# Sequence changes in an antibody Fv against CsgC

The target was the curli assembly protein CsgC.

Target sequence: MHTLLLLAALSNQITFTTTQQGDIYTVIPQVTLNEPCVCQVQILSVRDGVGGQSHTQQKQTLSLPANQPIELSRLSVNISSEDSVKIIVTVSDGQSLHLSQQWPPSAQ

Starting Fv, with heavy (HC) and light (LC) chains each numbered sequentially: VH: QVQLVQSGAEVKKPGASVKVSCKASGYTFTLYYINWVRQAPGQGLEWMGDIDPGSGVTQYDKKFQGRVTMTRDTSISTAYMELSRLRSDDTAVYYCARSRNFPPGDRSMDVWGQGTTVTVSS VL: DIQMTQSPSFLSASVGDRVTITCRASQGISKNLAWYQQKPEKAPKRLIYAADKLSSGVPSRFSGSGSGTEFTLTISSLQPEDFATYYCQQYNSNPLTFGQGTKLEIK

Predicted starting complex, target first:
């Protein structure tokens, strides 16, 4: 019996590390790639708060190595009981690679 | 003020389709899920599905899969629910309701539309 | 699917009474539970989320408790405007499901 147990290759993915202290969330988007990429990374933050809606956008071209998670940013957000926020991260090489993920993650 | 305002009552024959609108105001439409929940006369509440208005991604209860389509138009902050191949047991009040998803994973529905009565009769 | 069972289905009580409504989930839902009040011909109104957090603008006589599979809604001193049907709802997993409702009548 021969077993073709290739190690489950890490799929190209965006993940988030989240910590919370009180109303403050620290959100760290990370990307893991199967191959190196000179990629455009976009981080869009959209927020409802007491003062109304706000948007921020970060855009960078990064040289990303393969086979390890790479931190893309470190975001600190203060969210009280009436606020909301969505953070959208995209990673693209302008060809076949296009990753997009949101925080908080979609329910289910 | 945060508000969801739905389209008016509908009377339909079996086999037809109905499309109900839900206009949001007073908040950022793309930050919150829109759920659709129905209530047959004298009955409880039944979740049909939701849409993320930012991405347009939908989730449907298997009971309605293949008959329901949820869409939105972000330019007018409006969500839509279309139910096809109507039957008499689709007679209900149809509600839209938003979810804040904060804390992350909180799918409770903090604001509801006024409801749209759909009557399906021969 | 997660089934939510409320008890009792009907409840009659007097102004000033302490009222308790229970909700049981068919499997563990942690604290992913909300309570709604619905008056005749009106949309539901959220009272409680996360099992025990009071929604903004809801009177403090309402409270929730529980975790896992058993949850309660308590009205500490019943008022005439509390005549309504009450629903619990789980949001631990899709499909989101509601209890069958508890109709509260005021004597």
């Amino acid at each position: 019996m021969h077993t073709l147990l290739l190690l489950a290759a890490l799929s190209n993915q965006i993940t988030f590390t989240t910590t919370q202290q009180g109303d403050i969330y620290t959100v760290i988007p990370q990307v893991t790639l199967n191959e190196p990429c000179v990629c455009q990374v976009q981080i869009l933050s959209v927020r409802d708060g007491v003062g109304g809606q706000s948007h921020t956008q970060q855009k960078q071209t990064l040289s990303l190595p393969a086979n390890q998670p790479i931190e893309l940013s470190r975001l600190s957000v203060n969210i009280s009981s009436e606020d909301s926020v969505k953070i959208i991260v995209t990673v693209s090489d302008g060809q076949s690679l296009h990753l997009s993920q949101q925080w908080p993650p979609s329910a289910q | 003020q945060v508000q969801l305002v739905q389209s008016g009552a509908e009377v339909k024959k079996p086999g037809a389709s109905v499309k109900v609108s839900c206009k949001a105001s007073g908040y950022t439409f793309t930050l919150y899920y829109i759920n659709w929940v129905r209530q047959a006369p004298g009955q409880g509440l039944e979740w049909m599905g939701d849409i993320d208005p930012g991405s347009g991604v939908t989730q449907y209860d298997k009971k309605f899969q293949g008959r329901v389509t949820m869409t939105r138009d972000t330019s007018i902050s409006t969500a839509y629910m279309e139910l096809s191949r109507l039957r008499s047991d689709d007679t209900a009040v149809y509600y839209c309701a938003r979810s804040r998803n904060f804390p992350p994973g909180d799918r409770s529905m903090d604001v509801w539309g006024q409801g749209t009565t759909v009557t399906v009769s021969s | 699917d997660i089934q939510m069972t409320q008890s009792p289905s009907f409840l009659s009580a007097s102004v000033g009474d302490r009222v308790t409504i229970t909700c049981r989930a068919s499997q563990g839902i942690s604290k992913n539970l909300a309570w709604y009040q619905q008056k005749p011909e009106k949309a539901p109104k959220r009272l409680i989320y996360a099992a025990d957090k009071l929604s903004s603008g809801v009177p403090s006589r309402f409270s929730g408790s529980g975790s896992g599979t058993e949850f309660t809604l308590t009205i500490s001193s019943l008022q005439p405007e509390d005549f309504a049907t009450y629903y619990c709802q789980q949001y631990n997993s899709n499909p989101l499901t509601f209890g069958q409702g508890t109709k509260l009548e005021i004597k």

All structures and outcomes below are plausible predictions from a structural model, and none was measured.

## Candidate 1: HC T28I

HC T28I, in CDR-H1, was predicted to disfavor binding. The threonine had hydrogen-bonded to target D48 and Q53. Isoleucine lay against both, and against target V46, but made no hydrogen bonds, and the extra packing apparently did not repay their loss. The starting design remained the parent sequence.

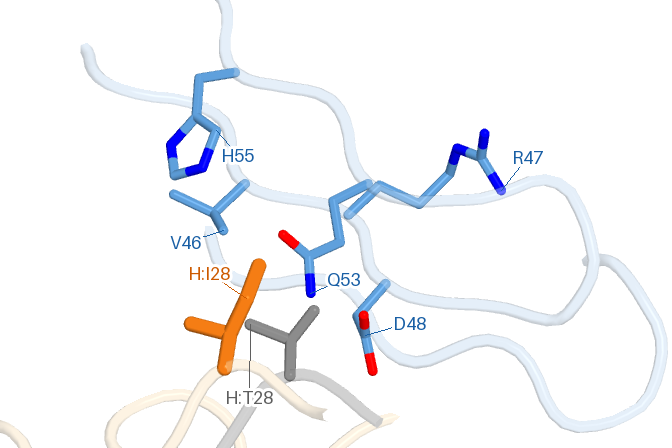
HC T28I, with the old side chain in gray, the new one in orange, and target V46, R47, D48, Q53 and H55 in blue. Each close-up shows one of several predicted models, with close polar atoms joined by dashes; the text follows the consensus of the predictions, so the two can differ.

## Candidate 2: HC P103L + LC S93D

The prediction for HC P103L + LC S93D was weaker binding. In CDR-H3, the proline had only grazed target Y25, whereas leucine rested on target P104 and P105. LC position 93, in CDR-L3, made no lasting contact either way. Elsewhere, HC Y32 lost its hydrogen bond to target D48, and HC F102 left target V85. Neither change could be blamed alone, and both were dropped.

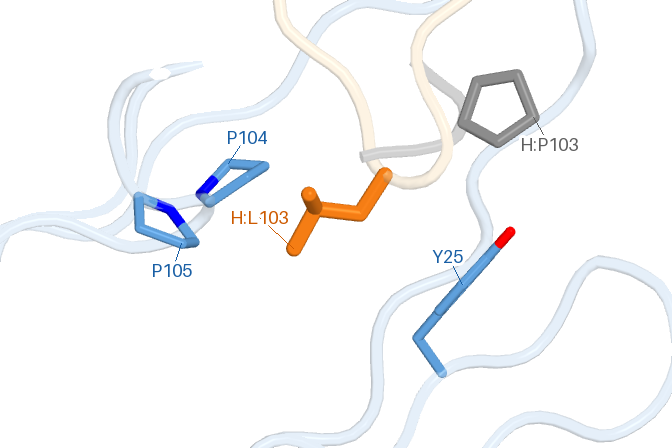
HC P103L with target Y25, P104 and P105.

## Candidate 3: HC Y32F + HC N101H

Following HC Y32F + HC N101H, the modelled complex was far less stable. Phenylalanine lacked the hydroxyl with which HC Y32 could bond to target D48, while HC N101 had only brushed target P104 and P105. The candidate could not be placed reliably on the target, so the cause stayed open. Neither change was kept.

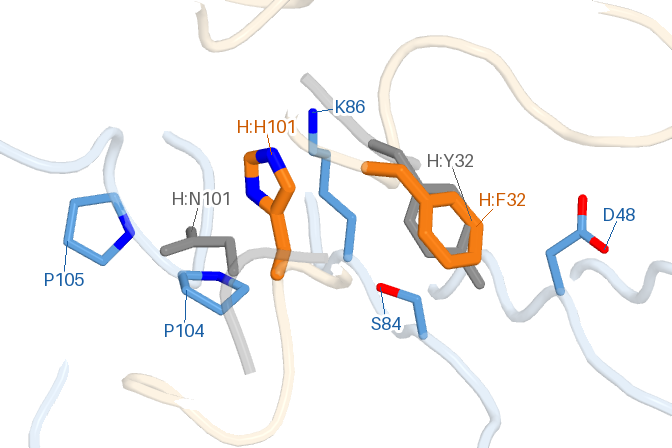
HC Y32F + HC N101H with target D48, S84, K86, P104 and P105.

## Candidate 4: HC T28I + HC G54L

In predicted binding, HC T28I + HC G54L made the Fv superior to the parent sequence. HC I28 again traded hydrogen bonds for packing against target D48 and Q53. In CDR-H2, where glycine had made no lasting contact, leucine reached target I88 and Q102. HC L31 also gained a backbone hydrogen bond to target S84.

Since HC T28I alone had been unfavorable, the gain probably came from the leucine covering additional target surface. Both changes entered the parent sequence.

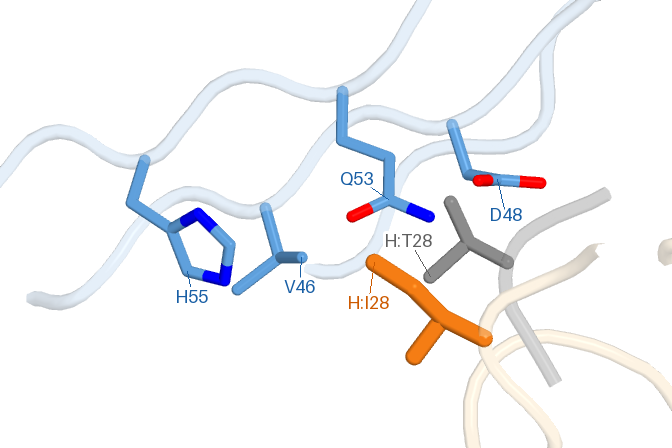
HC T28I with target V46, D48, Q53 and H55.

## Candidate 5: HC T30I

Set against the parent sequence, HC T30I roughly matched it in computed binding. Both residues hydrogen-bonded to target K86 through the CDR-H1 backbone, which needs no particular side chain. HC Y32 lost its hydrogen bonds to target D48, while LC Y49 gained one to target E82. The change was not adopted.

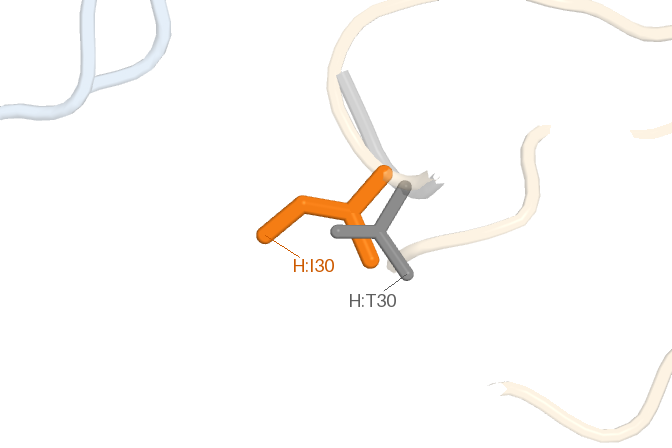
HC T30I, with no target residue near enough to be drawn.

## Candidate 6: HC I28S

HC I28S, within CDR-H1, disfavored binding in the model. Serine restored hydrogen bonds to target D48 but lacked the packing on target Q53 that both threonine and isoleucine had supplied. A hydroxyl alone seemed insufficient here, and a branched side chain may have mattered. The parent sequence kept HC I28.

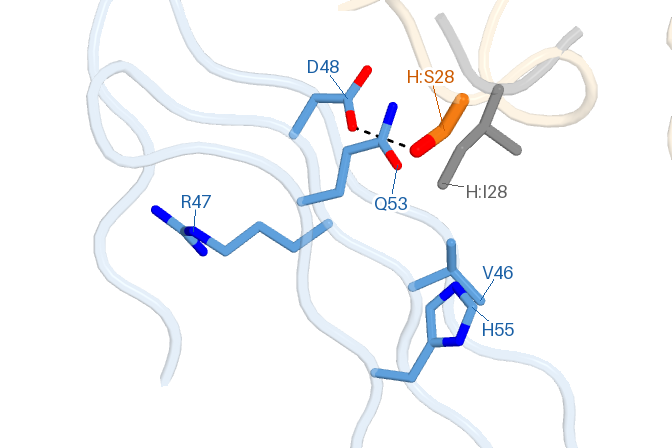
HC I28S with target V46, R47, D48, Q53 and H55.

## Candidate 7: HC Q59G + HC N101I

HC Q59G + HC N101I was expected to weaken binding greatly. HC Q59, in CDR-H2, had lain against target A107 and Q108 and bonded to the latter's backbone. HC N101, in CDR-H3, had bonded to the backbone of target P105. Removing both amides may have released the target's C-terminal tail, but no dependable structure emerged to show this. The pair was discarded.

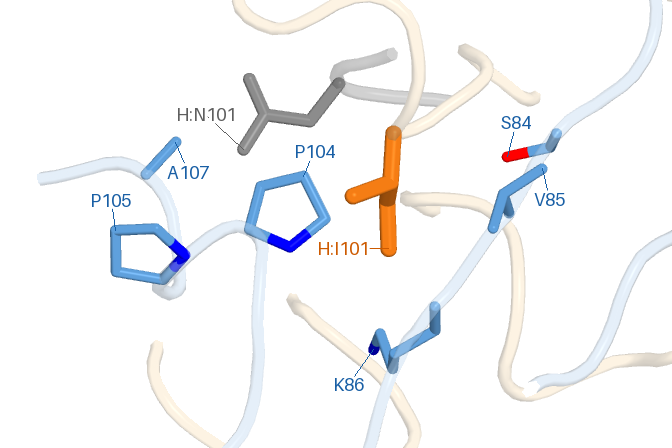
HC N101I with target S84, V85, K86, P104, P105 and A107.

## Candidate 8: HC Y32N + LC S56R

After HC Y32N + LC S56R, the predicted complex was less stable. The tyrosine had spanned target D48 and S84, whereas the shorter asparagine only hydrogen-bonded to S84. In CDR-L2, arginine replaced a backbone hydrogen bond to target E82 with packing and a salt bridge. That charge pair may not have offset the lost ring, though the changes were not tested separately. Neither was retained.

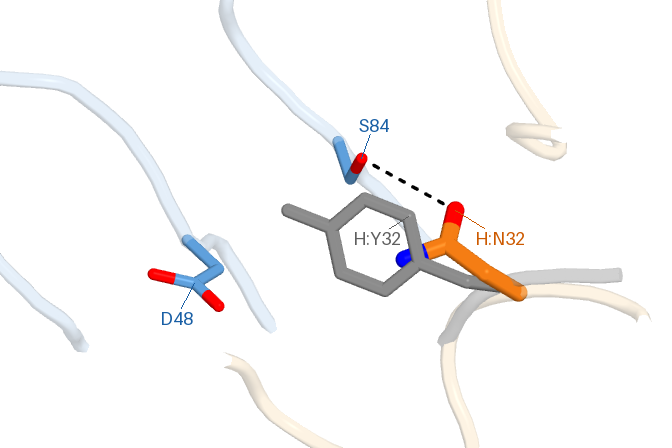
HC Y32N with target D48 and S84.

## Candidate 9: HC Y27I

For modelled binding, HC Y27I left the Fv about on par with the parent sequence. Either side chain at this CDR-H1 position only skimmed target D48 and Q53, so the ring presumably contributed little to the interface. HC Y27 stayed.

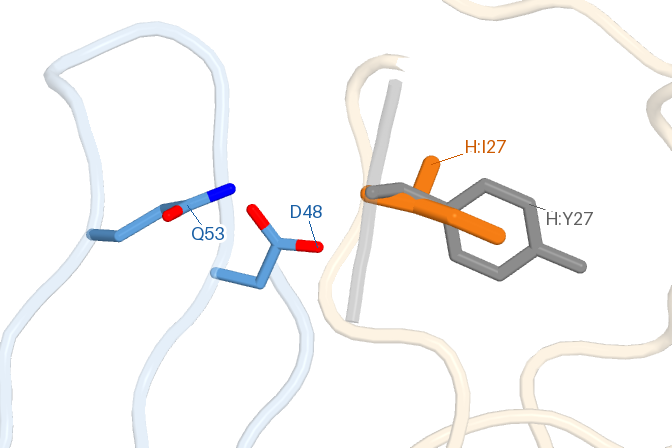
HC Y27I with target D48 and Q53.

## Candidate 10: HC R100G

Compared with the parent sequence, HC R100G underperformed in predicted binding. The CDR-H3 arginine had hydrogen-bonded to the backbone of target S81, E82 and D83 and leaned on E82 and S84. Glycine kept only a faint contact with target S84 and may also have loosened CDR-H3. The change was rejected.

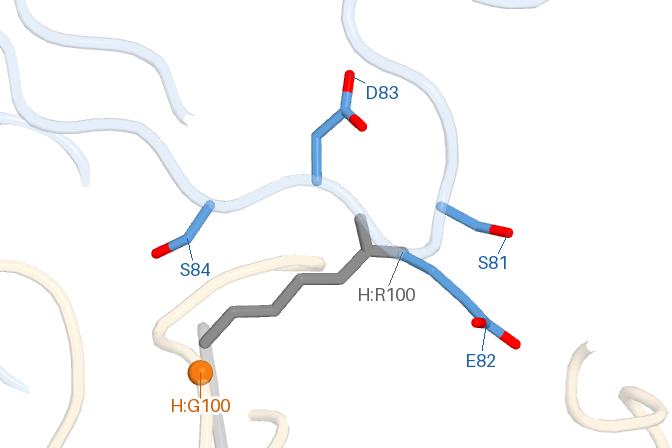
HC R100G with target S81, E82, D83 and S84.

## Candidate 11: HC R98H + HC R100G

HC R98H + HC R100G, both in CDR-H3, was computed to strongly disfavor binding. Glycine again gave up the bonds to the target loop, and histidine lost the marginal contact of HC R98 with target D48. So small a contact hardly explained a larger drop than with HC R100G alone, and HC R98 may instead have supported the shape of its own loop. Both arginines stayed.

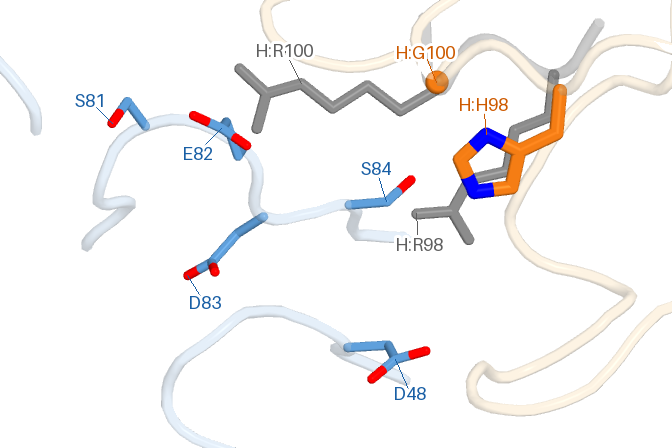
HC R98H + HC R100G with target D48, S81, E82, D83 and S84.

## Candidate 12: HC L31D

The model suggested that HC L31D greatly weakened binding. This CDR-H1 leucine had nestled among target V46, R47, D48, S84 and K86. The candidate had no trustworthy placement, but a short, charged side chain would plausibly lose that packing and be repelled by target D48. The leucine was kept.

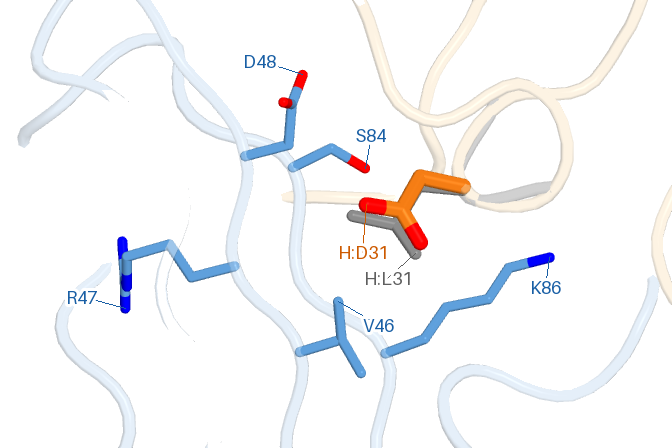
HC L31D laid onto the parent sequence's pose, with target V46, R47, D48, S84 and K86.

## Candidate 13: HC L31T

With HC L31T, the computed complex was far less stable. Threonine kept the backbone hydrogen bond to target S84, but of the leucine's packing partners it retained only target V46. Because threonine is uncharged, the result suggested that losing nonpolar bulk was damaging in itself. The change was dropped.

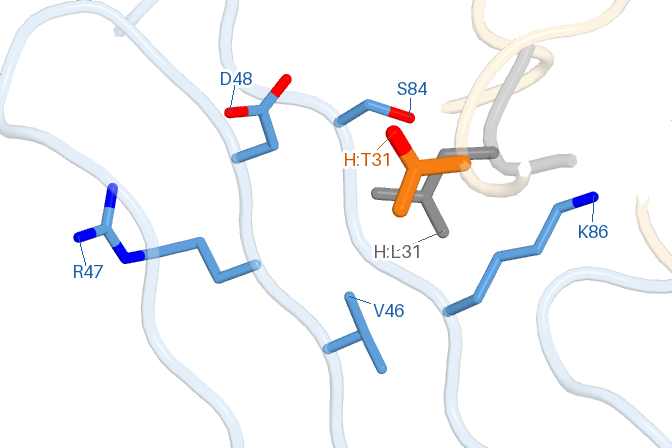
HC L31T with target V46, R47, D48, S84 and K86.

## Candidate 14: HC L31E

In expected binding, HC L31E made the Fv far inferior to the parent sequence. Its contacts could not be modelled with confidence. Glutamate's greater length than aspartate brought no rescue, consistent with a site that preferred a hydrophobic group despite the nearby target R47 and K86. The parent sequence was unchanged.

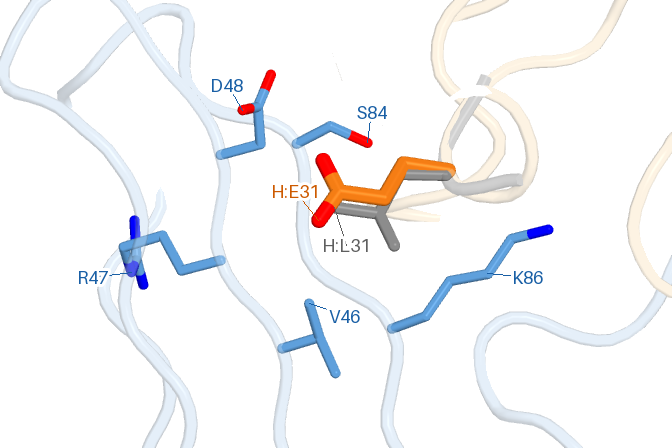
HC L31E laid onto the parent sequence's pose, with target V46, R47, D48, S84 and K86.

## Candidate 15: HC F102I

HC F102I outperformed the parent sequence in predicted binding. In CDR-H3, phenylalanine had contacted target V77, I79, S84, V85 and W103. Isoleucine kept target I79 and met Y25 and P104 instead, while HC R100 gained a hydrogen bond to the backbone of target S80. The smaller, branched side chain may have let the loop settle better on this largely nonpolar patch. The change was carried forward.

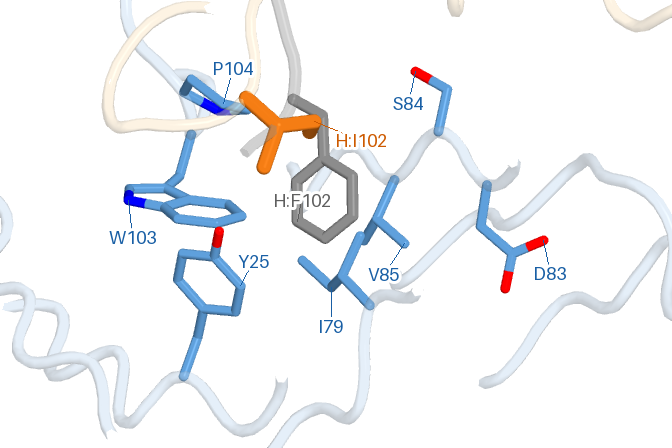
HC F102I with target Y25, I79, D83, S84, V85, W103 and P104.

## Candidate 16: HC S55N

HC S55N, in CDR-H2, was predicted to disfavor binding. Asparagine preserved the serine's hydrogen bond to target S106 and added one to target Q102, while LC Y49 lost its bond to target E82. These contacts did not clearly explain the decline. HC S55 was retained.

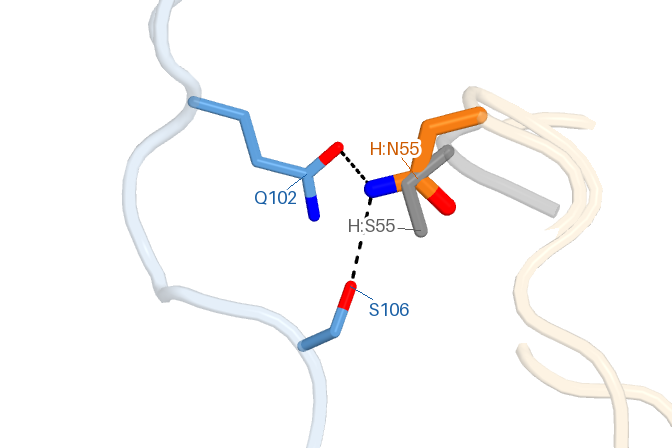
HC S55N with target Q102 and S106.

## Candidate 17: HC R100S

The expectation for HC R100S was roughly unchanged binding. Arginine's bonds to the backbone of target S80 and D83 gave way to a hydrogen bond from the serine's own backbone to target S84, and neighboring CDR-H3 residues rearranged around target Y25. Unlike glycine in an earlier parent sequence, serine kept a hold on the target, which may have compensated. The change was not adopted.

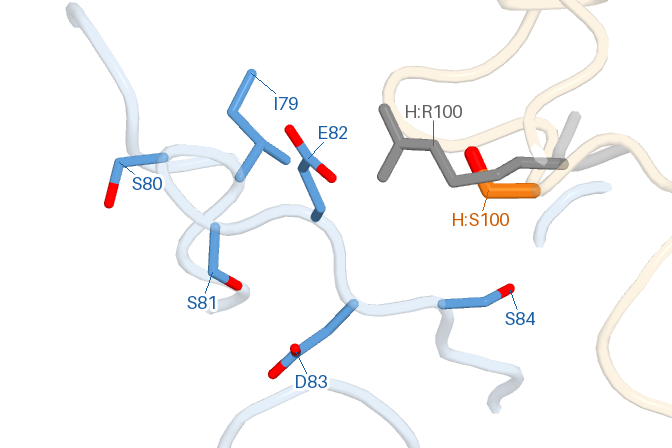
HC R100S with target I79, S80, S81, E82, D83 and S84.

## Candidate 18: HC T30I

Following HC T30I, now made alongside HC I102, the modelled complex was more stable. The backbone hydrogen bond to target K86 persisted, no contact was gained, and LC Y49 lost its bond to target E82. The contacts explained neither the gain nor why the same change had been neutral earlier. It was kept.

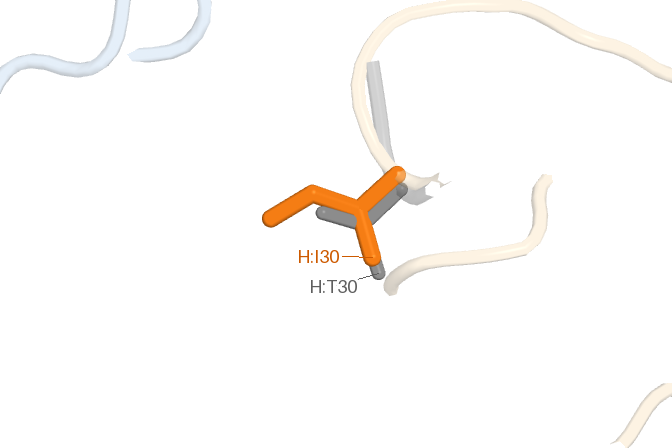
HC T30I, with no target residue close enough to appear.

## The resulting design: HC T28I + HC T30I + HC G54L + HC F102I

Candidate 18 was the best design overall. Its predicted binding was far better than that of the starting Fv, and its interface was modelled with confidence.

Final sequence: VH: QVQLVQSGAEVKKPGASVKVSCKASGYIFILYYINWVRQAPGQGLEWMGDIDPLSGVTQYDKKFQGRVTMTRDTSISTAYMELSRLRSDDTAVYYCARSRNIPPGDRSMDVWGQGTTVTVSS VL: DIQMTQSPSFLSASVGDRVTITCRASQGISKNLAWYQQKPEKAPKRLIYAADKLSSGVPSRFSGSGSGTEFTLTISSLQPEDFATYYCQQYNSNPLTFGQGTKLEIK

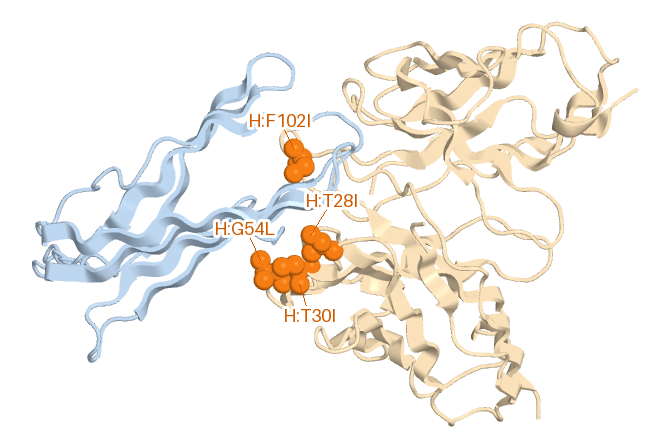
The whole final complex, with the target in pale blue, the Fv in pale orange and the side chains that differ from the start as orange spheres.

## What the predictions favored against CsgC

The predictions favored a mainly HC interface with aliphatic side chains at its key sites. HC L31 sat on the target strands bearing V46 and K86, HC L54 reached target K86, I88 and Q102, and HC I102 suited the patch of target Y25, I79 and P104. Isoleucine was also preferred at HC position 30, though only once HC I102 was present. At HC position 28 it beat serine but, on its own, lost to threonine.

Polar contacts surrounded this packing. HC D52 paired with target K86 and HC Y33 bonded to the backbone of target A107, though neither was varied. HC S55 bonded to target S106, and HC R100 held the backbone of the target loop from S80 to D83, although serine did about as well at that position.

The clearest thing to avoid was a small polar or acidic residue at HC position 31. The predictions also disfavored HC S55N and HC R100G, the latter especially with HC R98H. Every paired change involving HC Y32, Q59, N101 or P103 fared worse, which argued for keeping those residues even though their individual contributions were not isolated. Added hydrogen bonds or salt bridges did not by themselves signal better predicted binding.